# Fitting a minibinder to an HK97 gp10 family phage protein

A tryptophan on a strand of the target, an HK97 gp10 family phage protein from a Chloroflexota bacterium, marked a binding site built from both sheet and helices. The starting binder had 75 residues. All structures and binding effects below were model predictions, and experiments might show otherwise.

Target sequence: MATPKKLDTSVFDKAVAKATQQLVNRLSAEYTSEISSDKWDWVDGRTRDIVDTGRLRASQTVRRVSDTEFEFSWPVEYAAQVHEGTKLKGGGEWPARPWTRTALENVDAKSYFETILRRELSG

Starting binder: EDGKIKYQDGHIFVLLPVQYNISKVFVEIIKDYIKSAGKGEIPKELKRLDDDDDPIDDSVRKQLREMLKEFIEED

The predicted pose of the binder on its target:
Amino acid sequence: MATPKKLDTSVFDKAVAKATQQLVNRLSAEYTSEISSDKWDWVDGRTRDIVDTGRLRASQTVRRVSDTEFEFSWPVEYAAQVHEGTKLKGGGEWPARPWTRTALENVDAKSYFETILRRELSG
Amino acid sequence: EDGKIKYQDGHIFVLLPVQYNISKVFVEIIKDYIKSAGKGEIPKELKRLDDDDDPIDDSVRKQLREMLKEFIEED
């Protein structure tokens, strides 16, 4: 009496996990690249990167919050001001440098994920 | 698709749900498998779906059809 073969659903779970990890790696690299790019407006009309002391870039952290959700963070006290801009105490304005939005514009996350997923499921 | 941006104490957080339409990918793979059955090599993971006339395991075929219904209904 042969044991009935069972569909190994872990194959699908493993493929999703692999595609997720590769997407996270790709986005992590893109966030770092955007922070390091010298394309951002500066208060004096020049452009430069947002590396500065390197604190923002070094603070970049990623963690998985669930099987289907992950979180990138930049836990430095000035990150939100860099991202959205802010008014200076003496007048003037620090322009927005929304590296998280531009990174998502640069990476087609859905297509990238689906390409990896199809590849993993096809062997 | 889009990350949810949160701010706390000057920090920035981006929450990215990985909720891409994986059912479309699975449906396409399974349809391609059904069309190509008996025509050439297929991935090892899909070989269990290869031959509906093969009495290897009706239970696997049934489980797959149930998965297909779940994904197709979300169209």
């Amino acid at each position: 009496m042969a044991t009935p073969k069972k569909l190994d659903t872990s194959v699908f779970d493993k493929a999703v996990a692999k595609a997720t990890q590769q997407l996270v790696n790709r986005l992590s690299a893109e966030y770092t690249s955007e922070i390091s790019s010298d394309k951002w407006d500066w208060v004096d009309g020049r452009t430069r990167d947002i590396v500065d002391t390197g604190r923002l870039r070094a603070s970049q952290t990623v963690r998985r919050v669930s099987d289907t959700e992950f979180e990138f963070s930049w836990p430095v006290e000035y990150a939100a001001q860099v991202h959205e801009g802010t008014k200076l105490k003496g007048g003037g304005e620090w322009p927005a440098r929304p590296w998280t939005r531009t990174a998502l514009e640069n990476v087609d996350a859905k297509s990238y994920f689906e390409t990896i997923l199809r590849r993993e499921l096809s062997g | 698709e889009d990350g949810k941006i949160k701010y706390q104490d000057g920090h920035i957080f981006v929450l990215l749900p990985v909720q891409y339409n994986i059912s479309k990918v699975f449906v396409e793979i399974i349809k391609d498998y059904i069309k190509s059955a008996g025509k050439g090599e297929i991935p090892k993971e899909l070989k269990r779906l290869d031959d509906d006339d093969d009495p290897i395991d009706d239970s696997v075929r049934k489980q797959l059809r149930e998965m297909l219904k779940e994904f197709i209904e979300e169209d």

The binder's second strand paired with the target strand bearing Trp74, while its first helix lay against target Phe12, Phe113, Leu117 and Leu121. Each step altered the incumbent, the best design so far, and was judged against it.

## Step 1: His11 and Phe26

Glycine in place of binder His11 and valine in place of Phe26 left predicted affinity about unchanged. Gly11 only grazed target Pro75 and Val76, where histidine had packed, and Val26 kept target Phe12 but lost Leu121. Neither ring appeared essential, though the starting design remained the incumbent.

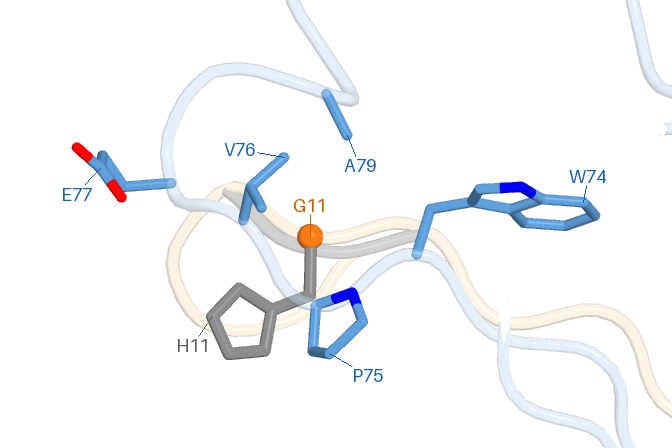
Glycine in place of His11 near target Pro75 and Val76, with the old side chain gray, the new orange and target residues blue. Each close-up shows one of several predicted models, with close polar atoms joined by dashes; the text follows the consensus of the predictions, so the two can differ.

## Step 2: His11 and Ile29

Tyrosine in place of binder His11, with aspartate in place of Ile29, was predicted to impair binding. No reliable pose emerged. Ile29 had packed against target Leu121, a poor neighbour for a charge, but the larger ring beside target Pro75 and Val76 could also have been responsible.

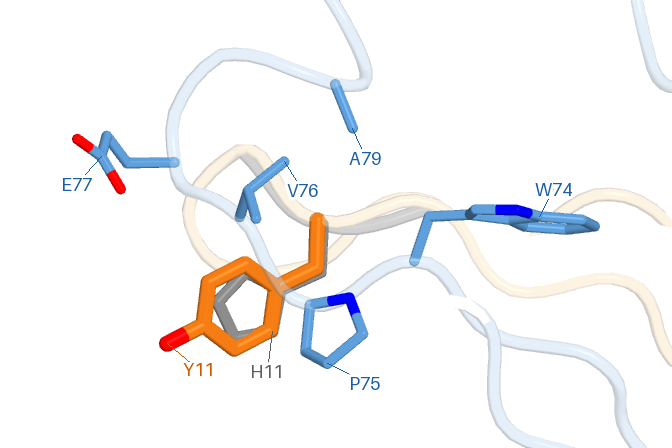
Tyrosine in place of His11 near target Pro75 and Val76.

## Step 3: Arg48

With leucine in place of binder Arg48, predicted affinity decreased. The variant's placement became uncertain, although this second-helix arginine had made no persistent target contact. The contacts did not explain the loss.

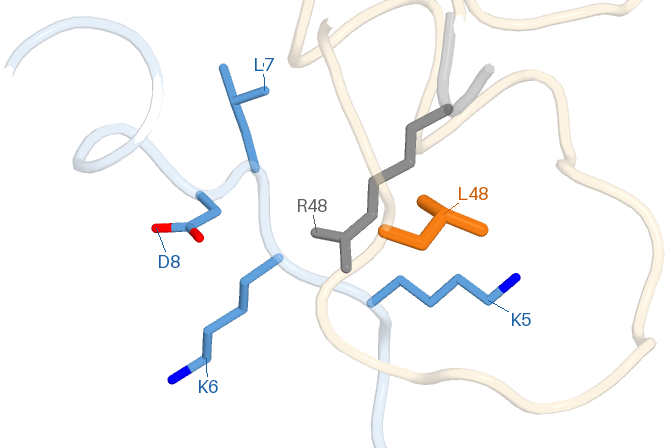
Leucine in place of Arg48, overlaid on the earlier pose near target Lys6, Leu7 and Asp8.

## Step 4: Gly10 and Arg48

A variant with leucine in place of binder Gly10 and asparagine in place of Arg48 was inferior by the score. It could not be placed reliably. Gly10 had formed backbone hydrogen bonds with target Ala79 and Ala80, and a side chain might have strained that loop. However, losing Arg48 alone had already been costly.

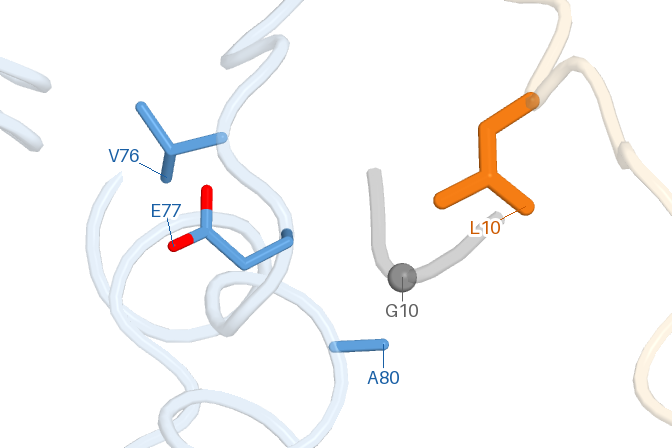
Leucine in place of Gly10, overlaid on the earlier pose near target Val76, Glu77 and Ala80.

## Step 5: Asn21

Glutamate in place of binder Asn21 was predicted to improve binding. On the first helix, asparagine had merely brushed target Glu114. The longer glutamate packed against target Lys110, Phe113 and Glu114 and formed a salt bridge with Lys110, apparently outweighing repulsion from Glu114. Binder Pro17 also gained packing with target Glu69. This design became the incumbent.

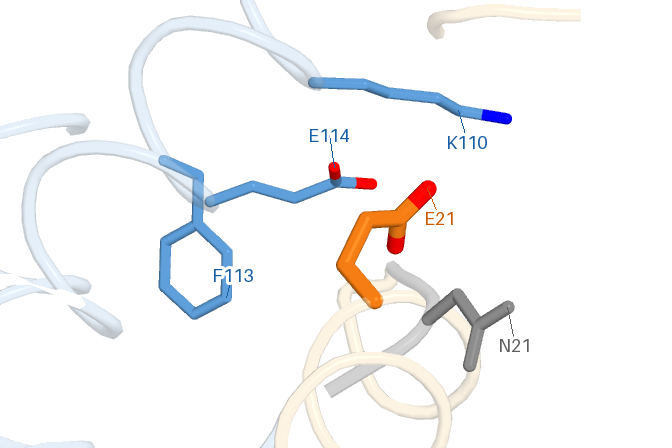
Glutamate in place of Asn21 beside target Lys110, Phe113 and Glu114.

## Step 6: Lys6 and Asp58

Predicted affinity decreased with arginine in place of binder Lys6 and alanine in place of Asp58. Neither original residue had held a target contact. Arg6 gained a salt bridge with target Glu71, but the binder shifted, separating its Leu15 from Glu71 and its Glu21 from target Phe113. The lost packing may have outweighed the new charge pair.

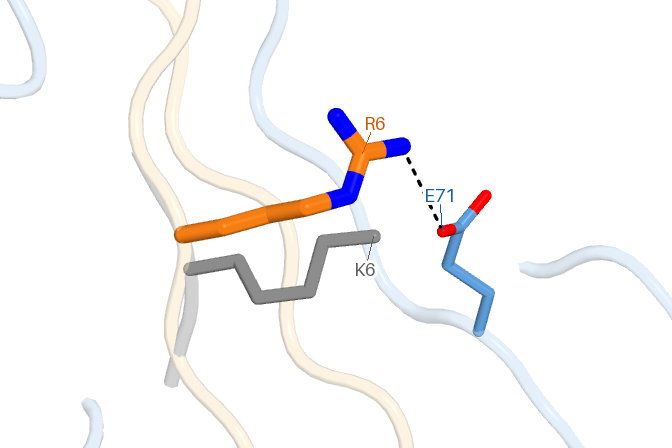
Arginine in place of Lys6 beside target Glu71.

## Step 7: Val25 and Phe26

Serine in place of binder Val25 and tyrosine in place of Phe26 were predicted to impair binding severely. The pose became unreliable. Val25 had packed against target Glu114, Leu117 and Arg118, and Phe26 against target Phe12, Val16 and Leu121. Both substitutions brought hydroxyls to a largely nonpolar interface, a plausible shared cause.

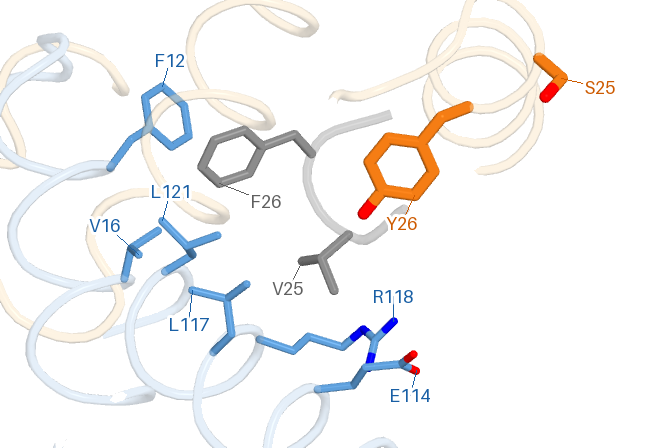
Serine in place of Val25 and tyrosine in place of Phe26, overlaid on the earlier pose near target Phe12, Leu117 and Leu121.

## Step 8: Val18 and Leu49

Alanine in place of binder Val18, with asparagine in place of Leu49, proved far inferior by the score. No dependable arrangement was found. Val18, between strand and helix, had packed against target Thr68 and Phe113, which alanine might not reach. Leu49 had no lasting target contact, but a polar replacement could have unsettled the binder's fold.

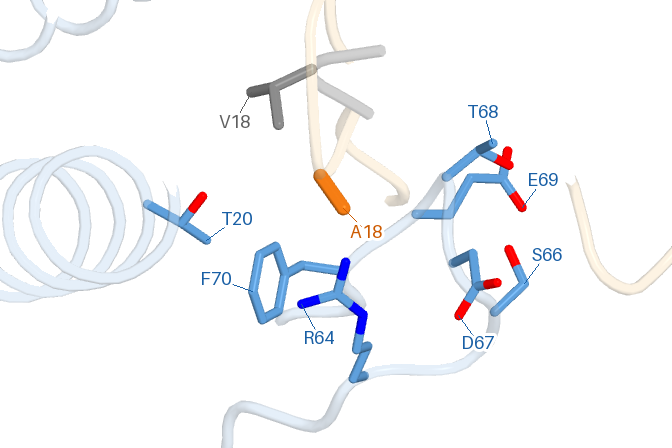
Alanine in place of Val18 near target Thr68 and Phe70.

## Step 9: Val14 and Val60

With proline in place of binder Val14 and isoleucine in place of Val60, predicted affinity decreased sharply. The binder's position was left uncertain. Val14 had packed against target Thr100 and hydrogen-bonded to the backbone of Phe72, whereas Val60 had no stable contact. Proline lacks a backbone NH for strand pairing, making it the likelier cause.

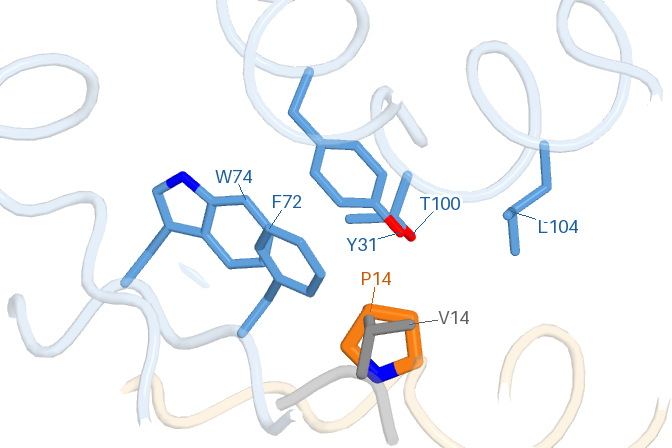
Proline in place of Val14 near target Phe72, Trp74 and Thr100.

## Step 10: Asp2 and Ile12

Tryptophan in place of binder Asp2 and tyrosine in place of Ile12 were predicted to impair binding greatly. No trustworthy pose resulted. Asp2 had only skimmed target Lys110, but Ile12 had nestled among target Trp74, Ala79, His83 and Trp99. Tyrosine may have overfilled that pocket, although its effect was not isolated.

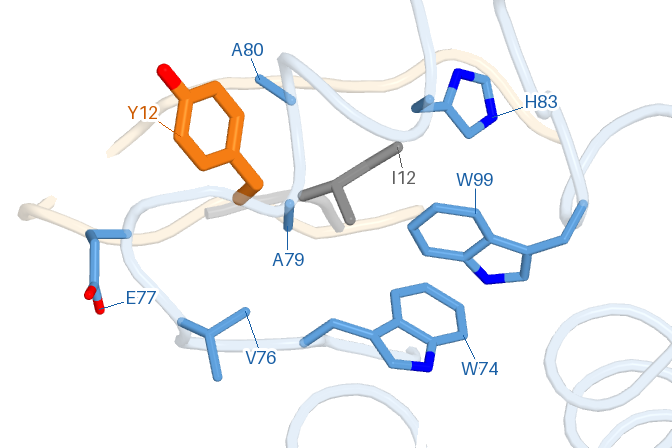
Tyrosine in place of Ile12 among target Trp74, Ala79, His83 and Trp99.

## Step 11: Val18 and Glu21

The design with alanine in place of binder Val18 and phenylalanine in place of Glu21 was inferior by the score. Ala18 kept the backbone bond to target Thr68 but lost packing there and on Phe113. Phe21 lay against target Ala109 and Lys110, giving up the salt bridge and the Phe113 contact. A new bridge from binder Asp32 to target Arg118 evidently did not compensate. Because a pose survived here, Ala18 alone probably did not explain step 8.

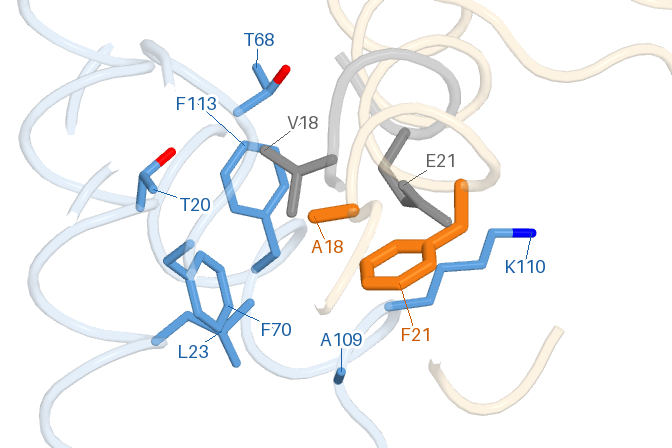
Alanine in place of Val18 and phenylalanine in place of Glu21 near target Thr68, Lys110 and Phe113.

## Step 12: Lys24 and Glu45

Predicted affinity decreased steeply with glutamate in place of binder Lys24 and arginine in place of Glu45. The variant had no credible placement. Lys24 had formed a salt bridge with target Glu114, so charge reversal plausibly turned attraction into repulsion. Glu45 had lacked a persistent contact, and its share remained unknown.

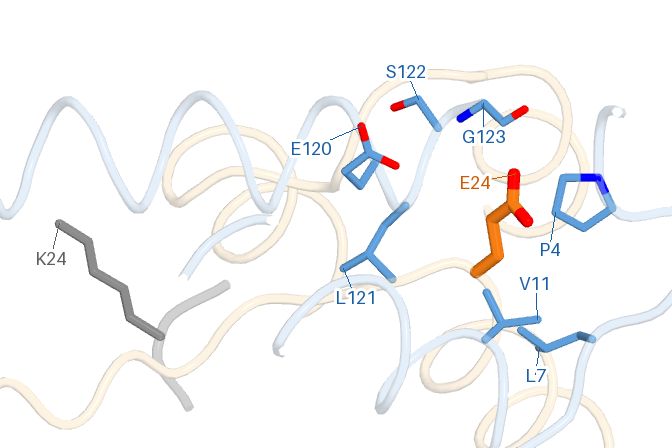
Glutamate in place of Lys24, overlaid on the earlier pose, with target Leu7, Glu120 and Leu121 drawn.

## Step 13: Val14

Isoleucine in place of binder Val14 was about level by the score. It preserved the backbone bond to target Phe72 and packing on Thr100, and additionally reached Trp74. Both side chains are branched and suit strands, which probably explained the tolerance. The incumbent stood.

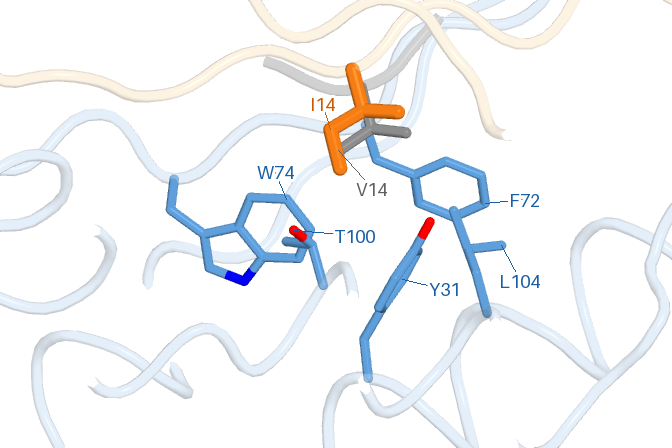
Isoleucine in place of Val14 beside target Phe72, Trp74 and Thr100.

## Step 14: Phe13 and Leu49

Tyrosine in place of binder Phe13 and tryptophan in place of Leu49 made little difference to predicted affinity. Tyr13 covered target Glu71 and Ser73 as before, a polar surface that could presumably accommodate a hydroxyl. Position 49 still made no regular target contact. Neither substitution was kept.

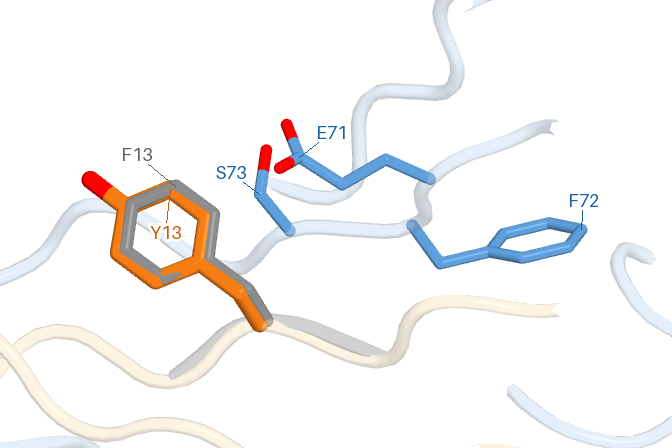
Tyrosine in place of Phe13 beside target Glu71 and Ser73.

## Step 15: Asp50 and Asp57

With isoleucine in place of binder Asp50 and leucine in place of Asp57, predicted affinity increased. Neither aspartate had engaged the target steadily, and of the replacements only Leu57 grazed it, at Thr9. Elsewhere, binder Tyr33 and Leu46 gained packing on target Leu7, and binder Phe26 on target Leu117. The benefit may have been indirect, through removing charges from an acidic stretch. Both substitutions entered the incumbent.

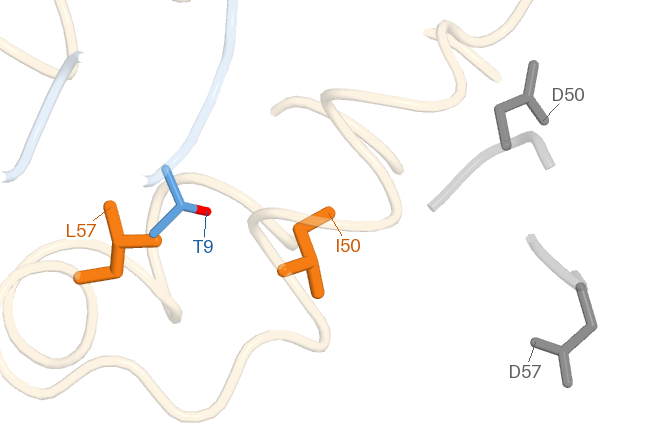
Isoleucine in place of Asp50 and leucine in place of Asp57, with the old binder overlaid on the new pose and target Thr9 drawn.

## Step 16: Glu1 and Leu16

Methionine in place of both binder Glu1 and Leu16 was superior by the score. Glu1 had scarcely reached target Lys110, whereas Met1 packed against target Leu23, Ala109 and Phe113. Met16 kept the backbone bond to target Phe70, its packing moving from Leu27 and Phe72 to Phe70 and Leu104. Flexible nonpolar side chains seemed to suit these surfaces, though neither could be credited separately. Both were carried forward.

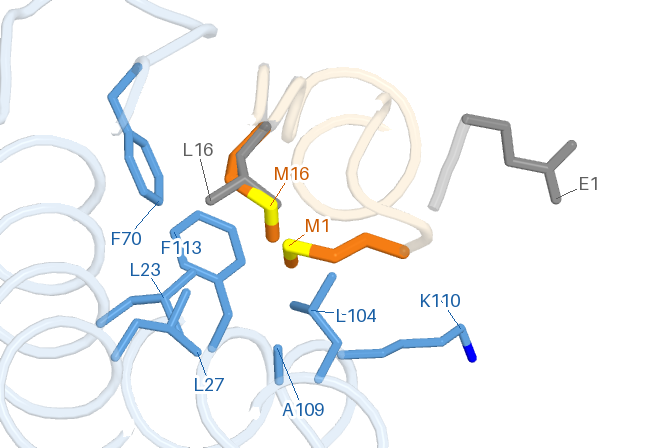
Methionine in place of Glu1 and Leu16 near target Leu23, Phe70, Leu104 and Phe113.

## Step 17: Ile12 and Leu64

Predicted affinity held roughly steady with valine in place of binder Ile12 and methionine in place of Leu64. Val12 retained the backbone bond to target Trp74 and its pocket contacts, adding Ala80, so a slightly smaller side chain appeared sufficient. Position 64 remained without a steady target contact, and the incumbent was retained.

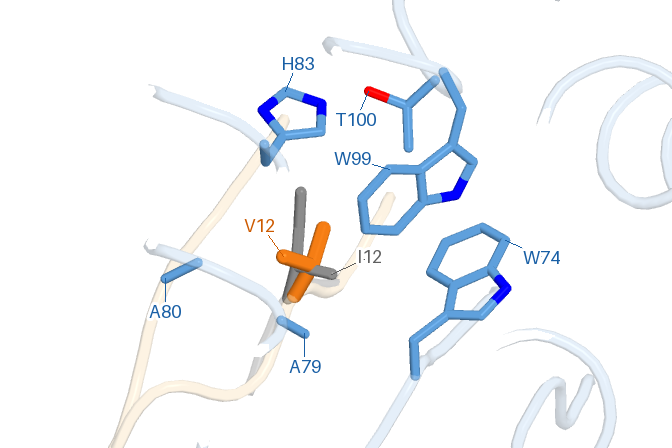
Valine in place of Ile12 among target Trp74, Ala80, His83 and Trp99.

## Step 18: Ile22

Methionine in place of binder Ile22 was predicted to impair binding. It kept target Val16, Thr68 and Phe113 and added Leu117, but binder Lys24, Ile30 and Tyr33 lost packing on target Glu114, Leu7 and Lys6, respectively. The longer side chain may have unseated the helix slightly.

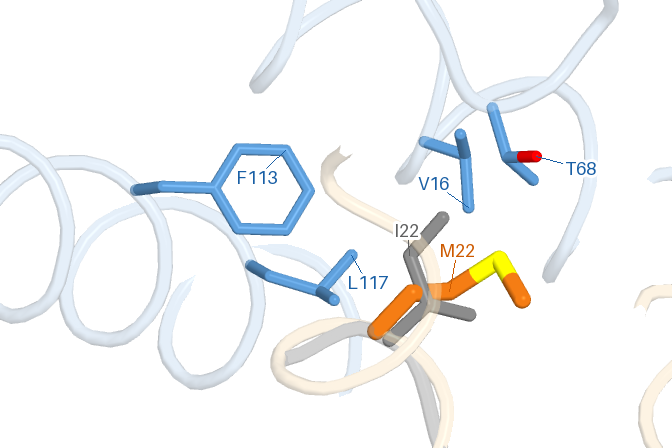
Methionine in place of Ile22 among target Val16, Thr68, Phe113 and Leu117.

## What the target wanted from a binder

The best design came from step 16 and carried Met1, Met16, Glu21, Ile50 and Leu57. It was far superior to the start by the score, and its interface was predicted with confidence.

Final binder: MDGKIKYQDGHIFVLMPVQYEISKVFVEIIKDYIKSAGKGEIPKELKRLIDDDDPILDSVRKQLREMLKEFIEED

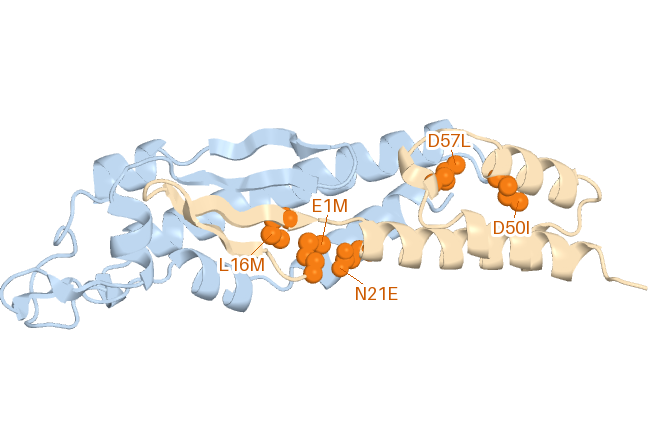
The final complex, with the target pale blue, the binder pale orange and side chains differing from the start as orange spheres.

The predictions favored an unbroken backbone pairing of binder positions 12, 14, 16 and 18 with target Trp74, Phe72, Phe70 and Thr68. Isoleucine or valine suited positions 12 and 14, and the best design kept Gly10 and Val18. Methionines at 1 and 16, introduced together, covered nonpolar patches around target Phe113 and Leu104.

Along the first helix, the predictions favored isoleucine at 22 and nonpolar side chains at 25, 26 and 29. Glutamate at 21 and lysine at 24 suited the charged rim formed by target Lys110 and Glu114. Arginine was preferred at 48, where it finally hydrogen-bonded to the backbone of target Leu7, as was the nonpolar pair at 50 and 57.

The clearest substitutions to avoid were methionine at 22 and leucine at 48, each tested alone. On evidence from paired substitutions, the predictions also disfavored proline in the pairing strand, a bulky ring at 12, polar groups on the helix's nonpolar face and a negative charge at 24.